A binder for the bacterial BrnT family toxin faces a chemically mixed site. A strand offers backbone groups that need hydrogen-bond partners, while around it aromatic and aliphatic side chains lie close to polar and acidic ones. The problem is to cover the nonpolar surface without stranding the polar groups, here using the three CDR loops of a nanobody.

Target sequence: MYDWDDAKREWTLETRGLDFADMDRFDWESALVANDGRADYGEVRFVAIGLLDGETCVVCYTHRGAGIRIISLRKASRKERNLYHGT

Starting nanobody: QVQLVESGGGSVQAGGSLRLSCAASGRTDTLVAMAWFRQAPGKERENVAVIKSPGDITYYAESVKGRFTISRDNAKNTVYLQMNSLKPEDTAVYYCAAALFYSGKSLRTSDYDYWGQGTQVTVSS

Modelled complex:
């Protein structure tokens, strides 16, 4: 199950046109997933590059019990799209 | 760092069952995939099953599909391989592996960062 900060969800929708609530349509099966070991604020974070409604997106998340908490969601950069499609 | 220790190997007659365990310790919260591989004498190490985080998305090699089940107990940091309907062809050293990154099915040995020492499984006819 997905969780998030409501203010961050609203900001992301307003500024990027992306809604955290749409993450139930994210294609985890084809995603690239990695631990984000370079950012450390006392919790383990992960980055996934994958498809959300046909758009290559990047989600940053952390684990909360059996679910995940969405920290950020954005469209992939050109380099990130190339990494995703060229694997 | 992560350490992986396999257990549960042994000898069994064809048609029998075994359950392998892989206990993970260390920085296990950084892992995104775990897998079982096997290596029979004179053959290359090959993927048997993969389990990915999040969602416990699984993959099985065609030769074991329907007979083997990979599963995870996050509270114990342990991954299991339930092996049913064992055949002599399943005789191999079984290795647990873990990854900090995955792309697609993660079927190659080079996709994995951490490895256990292996546990022997012998299936006699």
């Amino acid at each position: 199950m997905y969780d998030w900060d409501d203010a961050k969800r609203e900001w992301t929708l307003e500024t990027r046109g992306l809604d955290f609530a749409d993450m139930d349509r994210f294609d985890w099966e084809s995603a690239l997933v990695a631990n984000d070991g370079r950012a450390d604020y006392g919790e383990v974070r992960f980055v996934a590059i994958g498809l959300l409604d046909g758009e290559t997106c990047v989600v940053c998340y952390t684990h909360r019990g059996a679910g995940i908490r969405i920290i950020s969601l954005r469209k992939a950069s050109r380099k990130e799209r190339n990494l995703y499609h060229g694997t | 760092q992560v350490q992986l220790v396999e257990s549960g190997g042994g000898s069994v007659q064809a048609g029998g069952s075994l359950r392998l365990s892989c206990a993970a310790s260390g920085r296990t919260d950084t892992l995104v995939a775990m897998a079982w591989f096997r290596q029979a004498p004179g053959k290359e190490r090959e993927n048997v099953a993969v389990i990915k985080s999040p969602g416990d998305i699984t993959y099985y090699a065609e030769s074991v599909k329907g007979r083997f089940t990979i599963s995870r107990d996050n509270a114990k940091n342990t991954v299991y391989l339930q092996m049913n309907s064992l055949k002599p062809e399943d005789t191999a050293v079984y290795y647990c592996a873990a990854a900090l990154f995955y792309s697609g099915k993660s079927l190659r040995t080079s996709d994995y960062d951490y490895w256990g020492q292996g546990t022997q499984v012998t299936v006699s006819s």

All structures and binding effects described here were predicted by a model, and experiments might show otherwise. Residues are numbered sequentially along each chain, not by an antibody scheme. Each round made swaps in the parent sequence, the best nanobody up to that point, and was judged against it.

## Round 1: D29L+T30A

The CDR1 pair D29L+T30A ranked far worse than the parent sequence. Binder D29 had rested against target V44, and binder T30 against target N35. The variant could not be placed on the target with confidence, so the new contacts were unknown.

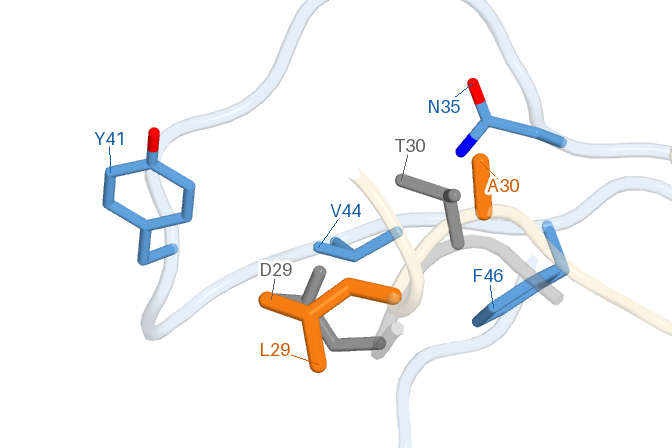
D29L+T30A near target N35, Y41, V44 and F46, with old side chains gray, new ones orange and target residues blue. Only one of the repeated predictions is pictured each time, with dashes for its possible hydrogen bonds; only those that persist from model to model count as bonds in the text.

## Round 2: L31A+G104H

With L31A+G104H, predicted affinity decreased sharply. Binder position 31 only grazed target F46, whether leucine or alanine. In CDR3, G104 had lightly touched target E29 and A31, whereas histidine lay against target T87 and hydrogen-bonded to it. These additions did not explain the loss; the cost may have lain in loop shape, since glycine allows backbone angles that other residues resist.

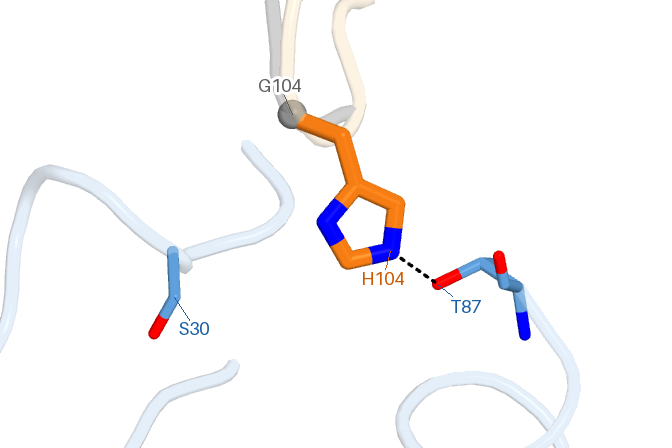
G104H with target S30 and T87.

## Round 3: P54V+F101V

P54V+F101V scored below the parent sequence. In CDR2, valine kept the proline's contact with target W28 but lost Y61; in CDR3, valine kept the phenylalanine's contact with target A34 but lost L32. The backbone hydrogen bond between binder L100 and target N35 also disappeared. Either swap could have been responsible.

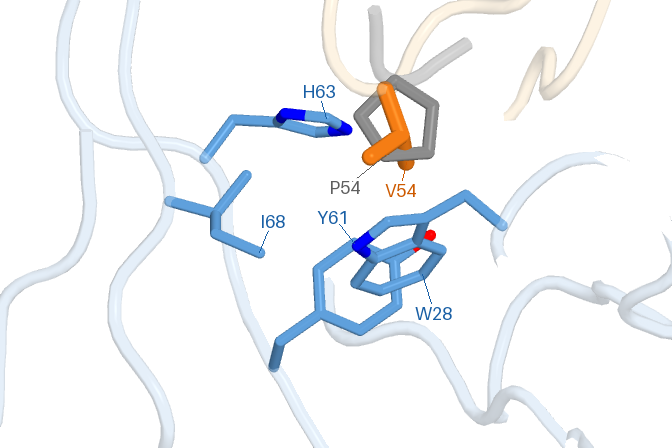
P54V with target W28, Y61, H63 and I68.

## Round 4: D29L

On its own, D29L was predicted to be strongly deleterious. Leucine met target V44 just as aspartate had, so the contacts offered no explanation. Although a nonpolar residue seems the natural partner for valine, the aspartate may have been supporting the shape or solvation of CDR1. This swap could have accounted for much of the loss in round 1.

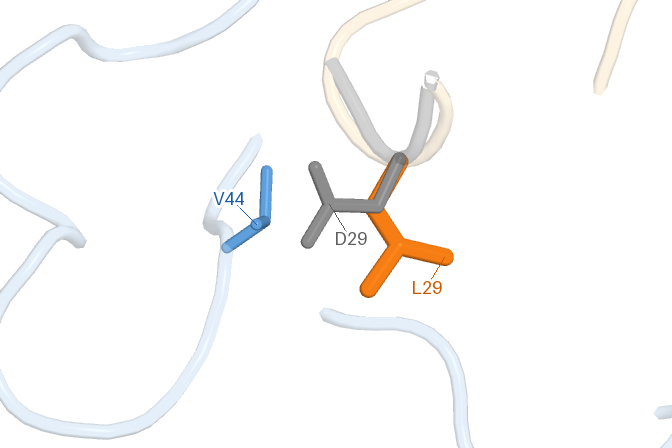
D29L beside target V44.

## Round 5: P54V+L100W

The combination P54V+L100W scored far below the parent sequence. Binder P54 had lain against target W28 and Y61, and the L100 backbone had bonded to target N35, but the variant yielded no reliable binding geometry. A bulky tryptophan might have crowded the strand pairing, though its effect could not be separated from the loss of proline.

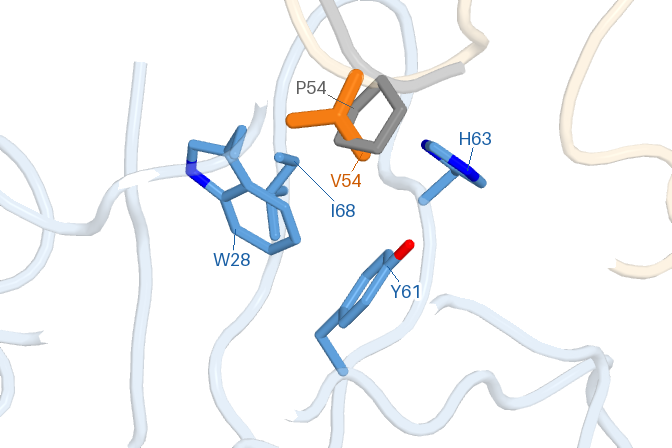
P54V among target W28, Y61, H63 and I68.

## Round 6: T30F

T30F was predicted to weaken binding. The phenylalanine retained the threonine's contact with target N35 and also reached V44, but binder L100 lost its backbone bond to target N35. The larger ring may have gained surface at the expense of the neighboring backbone alignment.

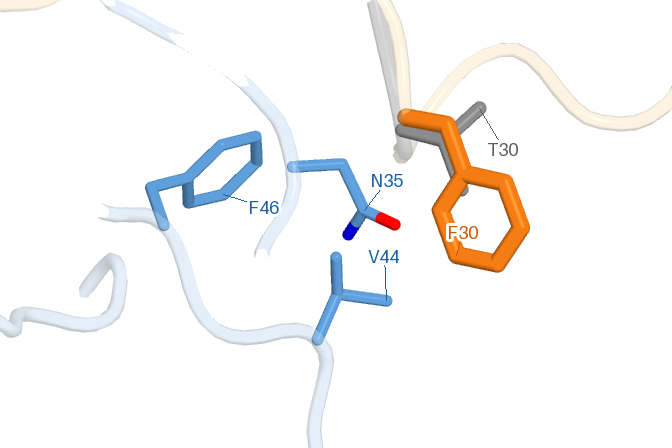
T30F with target N35, V44 and F46.

## Round 7: L100T+Y102M

Predicted affinity fell steeply with L100T+Y102M. Binder T100 lost the leucine's backbone bond to target N35 and only brushed the strand. M102 kept the backbone bond to target V33 but not the tyrosine's close packing there, and binder F101 left target L32. CDR3 appeared to have loosened along the strand, through either swap or both.

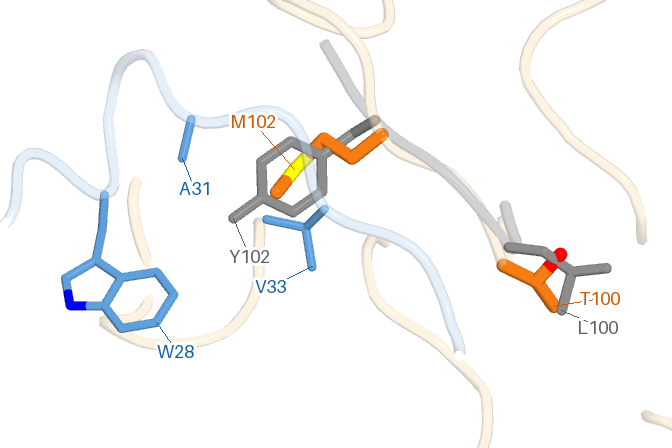
L100T+Y102M with target W28, A31 and V33.

## Round 8: Y102N+S103P

Y102N+S103P ranked worse than the parent sequence. Asparagine preserved the backbone bond to target V33 without the tyrosine's packing, and proline, like serine, made only glancing contacts. Binder L100 lost its bond to target N35, and binder F101 its contact with target L32. A small polar residue next to a rigid proline plausibly fitted the strand less well.

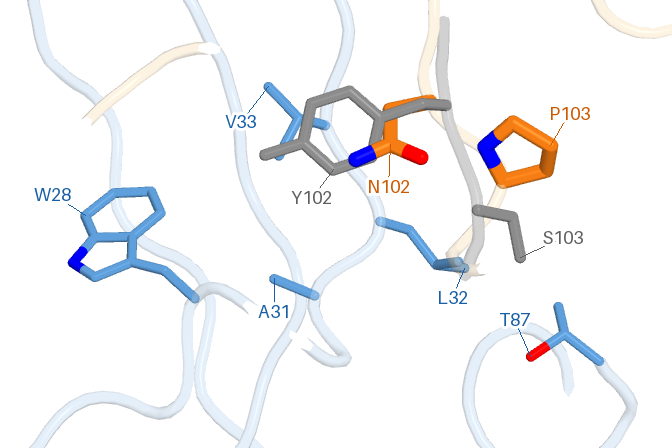
Y102N+S103P with target W28, A31, L32, V33 and T87.

## Round 9: F101S+S106P

F101S+S106P scored above the parent sequence and replaced it. Serine still met target A34 but gave up the phenylalanine's contact with L32, while binder position 106 had no stable target contact before or after. Binder G104 gained a backbone hydrogen bond to target A31, although binder T30 and L100 lost their interactions with target N35. The smaller side chain or the stiffening proline may have let CDR3 settle differently; neither was tested alone.

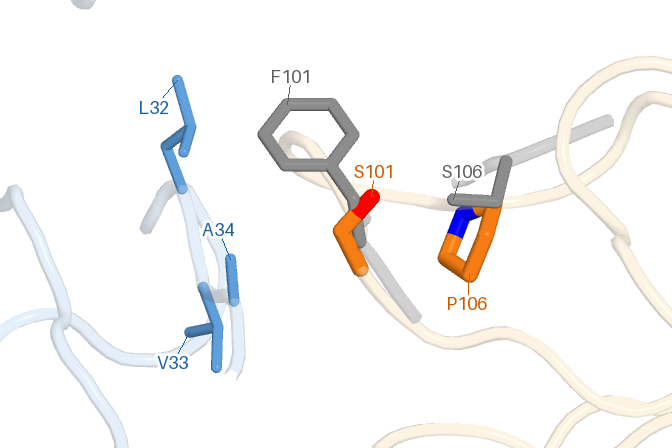
F101S+S106P with target L32, V33 and A34.

## Round 10: P54R

P54R was predicted to weaken binding greatly. Binder P54 now nestled against target W28, Y61 and I68, whereas the arginine variant could not be confidently positioned. A long, charged side chain was probably a poor substitute for a compact ring that both fitted this nonpolar patch and restrained CDR2.

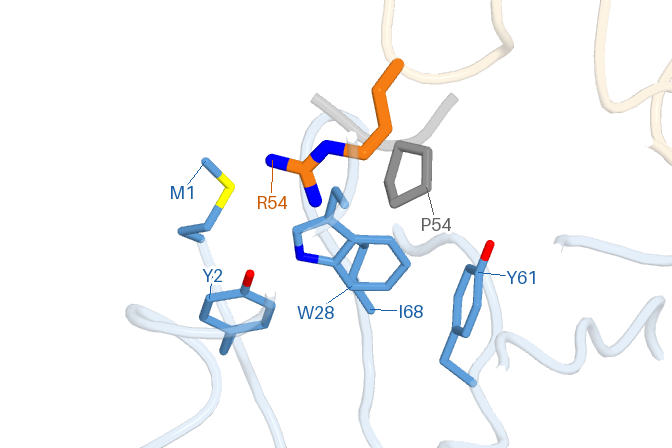
P54R with target M1, Y2, W28, Y61 and I68.

## Round 11: S101V+K105H

S101V+K105H was predicted to be neutral, and the parent sequence was kept. Valine met target A34 as serine had, and histidine hydrogen-bonded to target E29, which the lysine had only skimmed. Binder T30 and V32 also gained contact with target N35 and A34, respectively. These gains were apparently too small to matter, or were offset elsewhere.

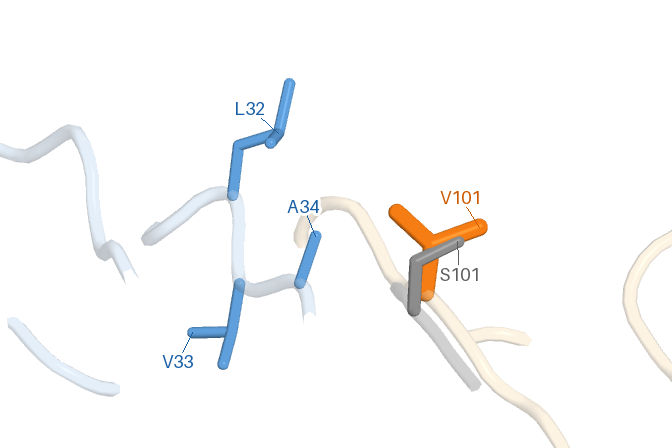
S101V with target L32, V33 and A34.

## Round 12: A33V+S103K

Predicted affinity increased with A33V+S103K, and both swaps were carried forward. Binder position 33 made no lasting target contact in either form. Where serine had grazed target A31 and L32, K103 lay against target L32 and Y84 and hydrogen-bonded to the Y84 backbone. Binder T30 and L100 regained their interactions with target N35, and binder Y59 bonded to target E29. Lysine's hydrocarbon stem and polar tip seemed well matched to this spot, though A33V may have helped indirectly.

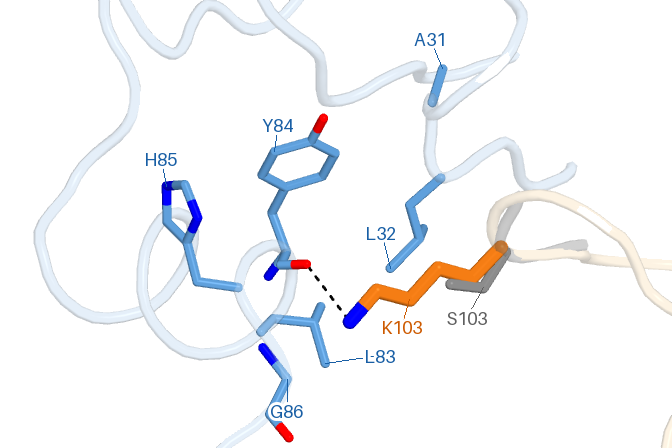
S103K with target A31, L32, L83, Y84, H85 and G86.

## Round 13: L31Y

L31Y scored below the parent sequence. Tyrosine lost the leucine's faint contact with target F46 and found no replacement. Binder T30 exchanged packing against target N35 for a hydrogen bond, binder L100 drew against N35, and binder K103 bonded to the target G86 backbone. The contacts did not account for the decline, which may have arisen within CDR1 itself.

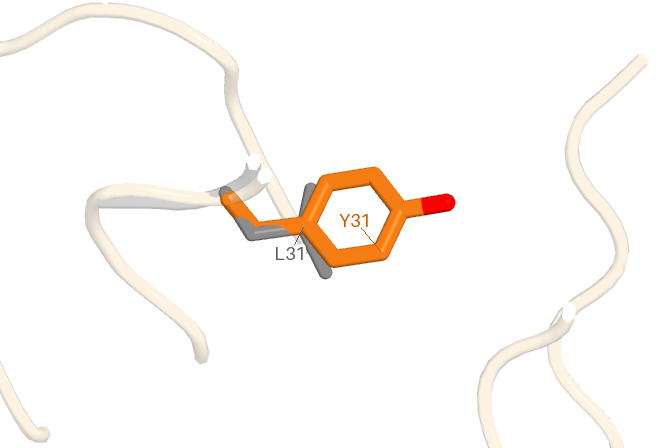
L31Y, with no target residue close enough to be drawn.

## Round 14: K103Y

K103Y was predicted to be deleterious. Tyrosine reproduced the lysine's contacts with target L32 and Y84, including the bond to the Y84 backbone, so no lost contact explained the result. A flexible, positively charged side chain may better suit the backbone carbonyls at the end of this target helix.

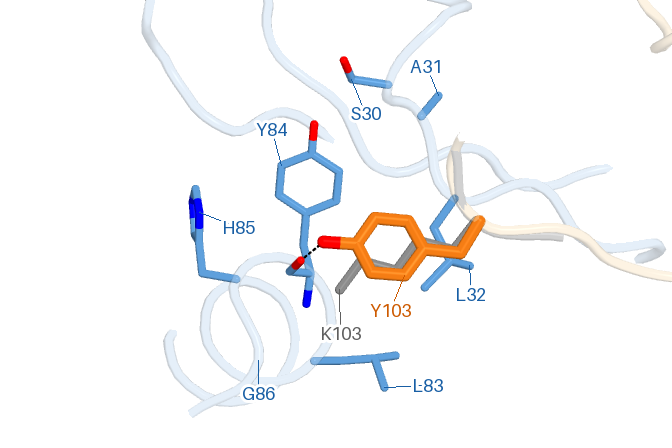
K103Y with target S30, A31, L32, L83, Y84, H85 and G86.

## Round 15: V32I+Y102H

V32I+Y102H ranked much worse than the parent sequence. Isoleucine added target A34 to the valine's contacts with target V33 and F46, and histidine kept the tyrosine's backbone bond and packing at target V33. However, binder T30 shifted from target N35 to V44, and binder G104 lost its backbone bond to target A31. Either swap may have nudged the loops out of alignment.

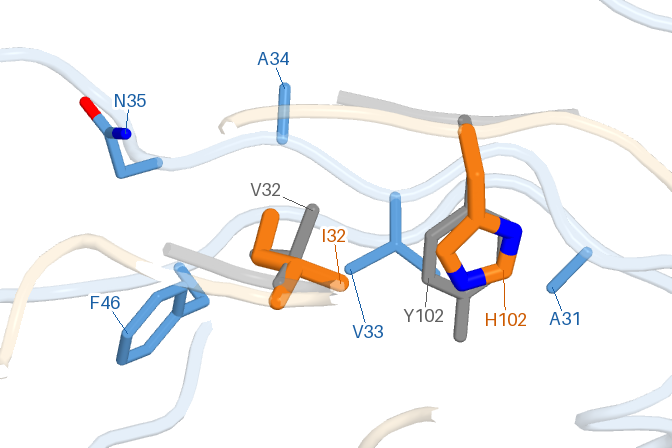
V32I+Y102H with target A31, V33, A34, N35 and F46.

## Round 16: Y102L

The single swap Y102L caused a large decrease in predicted affinity. Leucine still bonded to and lay against target V33, but binder Y59 lost its bond to target E29 and binder L100 its bond to target N35. Binder T30 traded packing with N35 for a hydrogen bond. Since every variant lacking Y102 had ranked worse, tyrosine probably helped organize the surrounding interface.

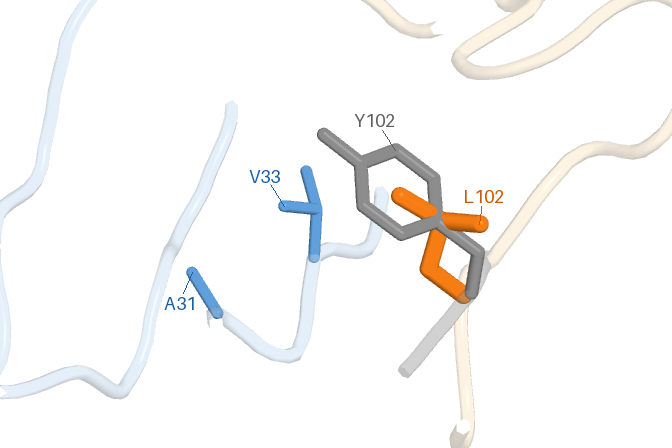
Y102L with target A31 and V33.

## Round 17: G55M

G55M was predicted to strengthen binding and became the parent sequence. The glycine in CDR2 had made no consistent target contact, whereas methionine reached target M1, Y2 and W28. Its flexible, nonpolar side chain probably covered unused hydrophobic surface, and no other contact was lost in exchange.

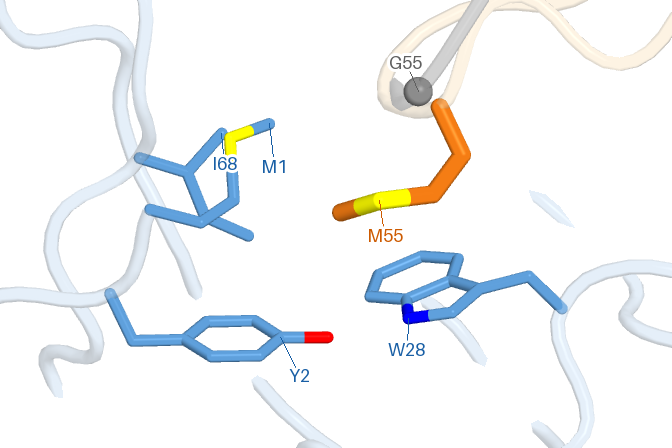
G55M with target M1, Y2, W28 and I68.

## Round 18: P54D+S101G

P54D+S101G scored well below the parent sequence, a large loss. Aspartate stayed against target W28 and Y61 and hydrogen-bonded to Y61 and H63, but lost the proline's contact with I68. Glycine only brushed target A34, where serine had made firm contact. Binder M55 left target Y2, and the interactions of binder T30 and L100 with target N35 were rearranged. The new bonds may not have repaid the burial of a charge, or glycine may have slackened CDR3.

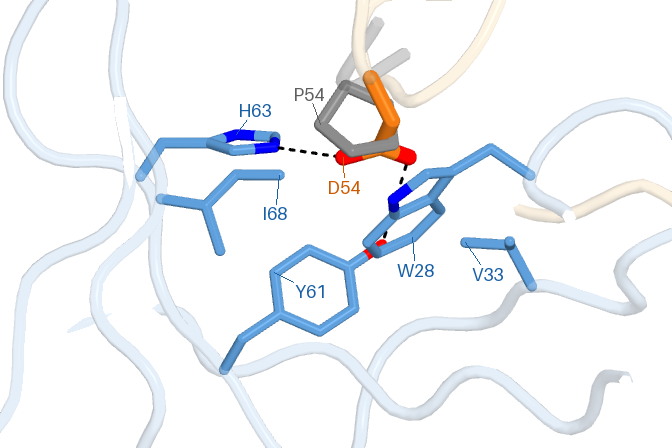
P54D+S101G with target W28, V33, Y61, H63 and I68.

## The resulting design

The best design came from round 17 and carried A33V+G55M+F101S+S103K+S106P. It ranked far better than the starting nanobody and had a confidently predicted interface.

Final nanobody: QVQLVESGGGSVQAGGSLRLSCAASGRTDTLVVMAWFRQAPGKERENVAVIKSPMDITYYAESVKGRFTISRDNAKNTVYLQMNSLKPEDTAVYYCAAALSYKGKPLRTSDYDYWGQGTQVTVSS

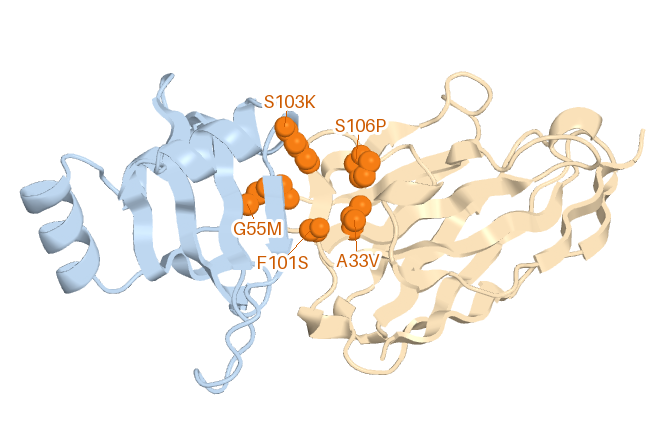
The final complex, with the target pale blue, the binder pale orange and side chains that differ from the start as orange spheres.

The predictions favored a CDR3 paired with the target backbone, with binder L100, Y102 and G104 bonded to target N35, V33 and A31, respectively. Tyrosine was preferred at binder position 102, while a small side chain sufficed at 101, opposite target A34. At 103 they favored lysine, lying against target L32 and Y84 and bonding to the backbone of L83, Y84 and G86.

In CDR2, they favored compact, nonpolar P54 against target W28, Y61 and I68, with flexible M55 extending to target M1 and Y2. Binder I57 also covered target W28, and binder K52 and Y59 bonded to the target E29 backbone. In CDR1, the original D29, T30, L31 and V32 remained the best options seen, facing target V44, N35, F46 and V33.

The swaps to avoid, on these predictions, were leucine at binder position 29 or 102, aromatic rings at 30, 31 or 103, and a charged residue at 54, most clearly arginine. Added contacts did not by themselves improve a design; the most clearly favored way to add them was to cover unused nonpolar surface while leaving the backbone pairing intact.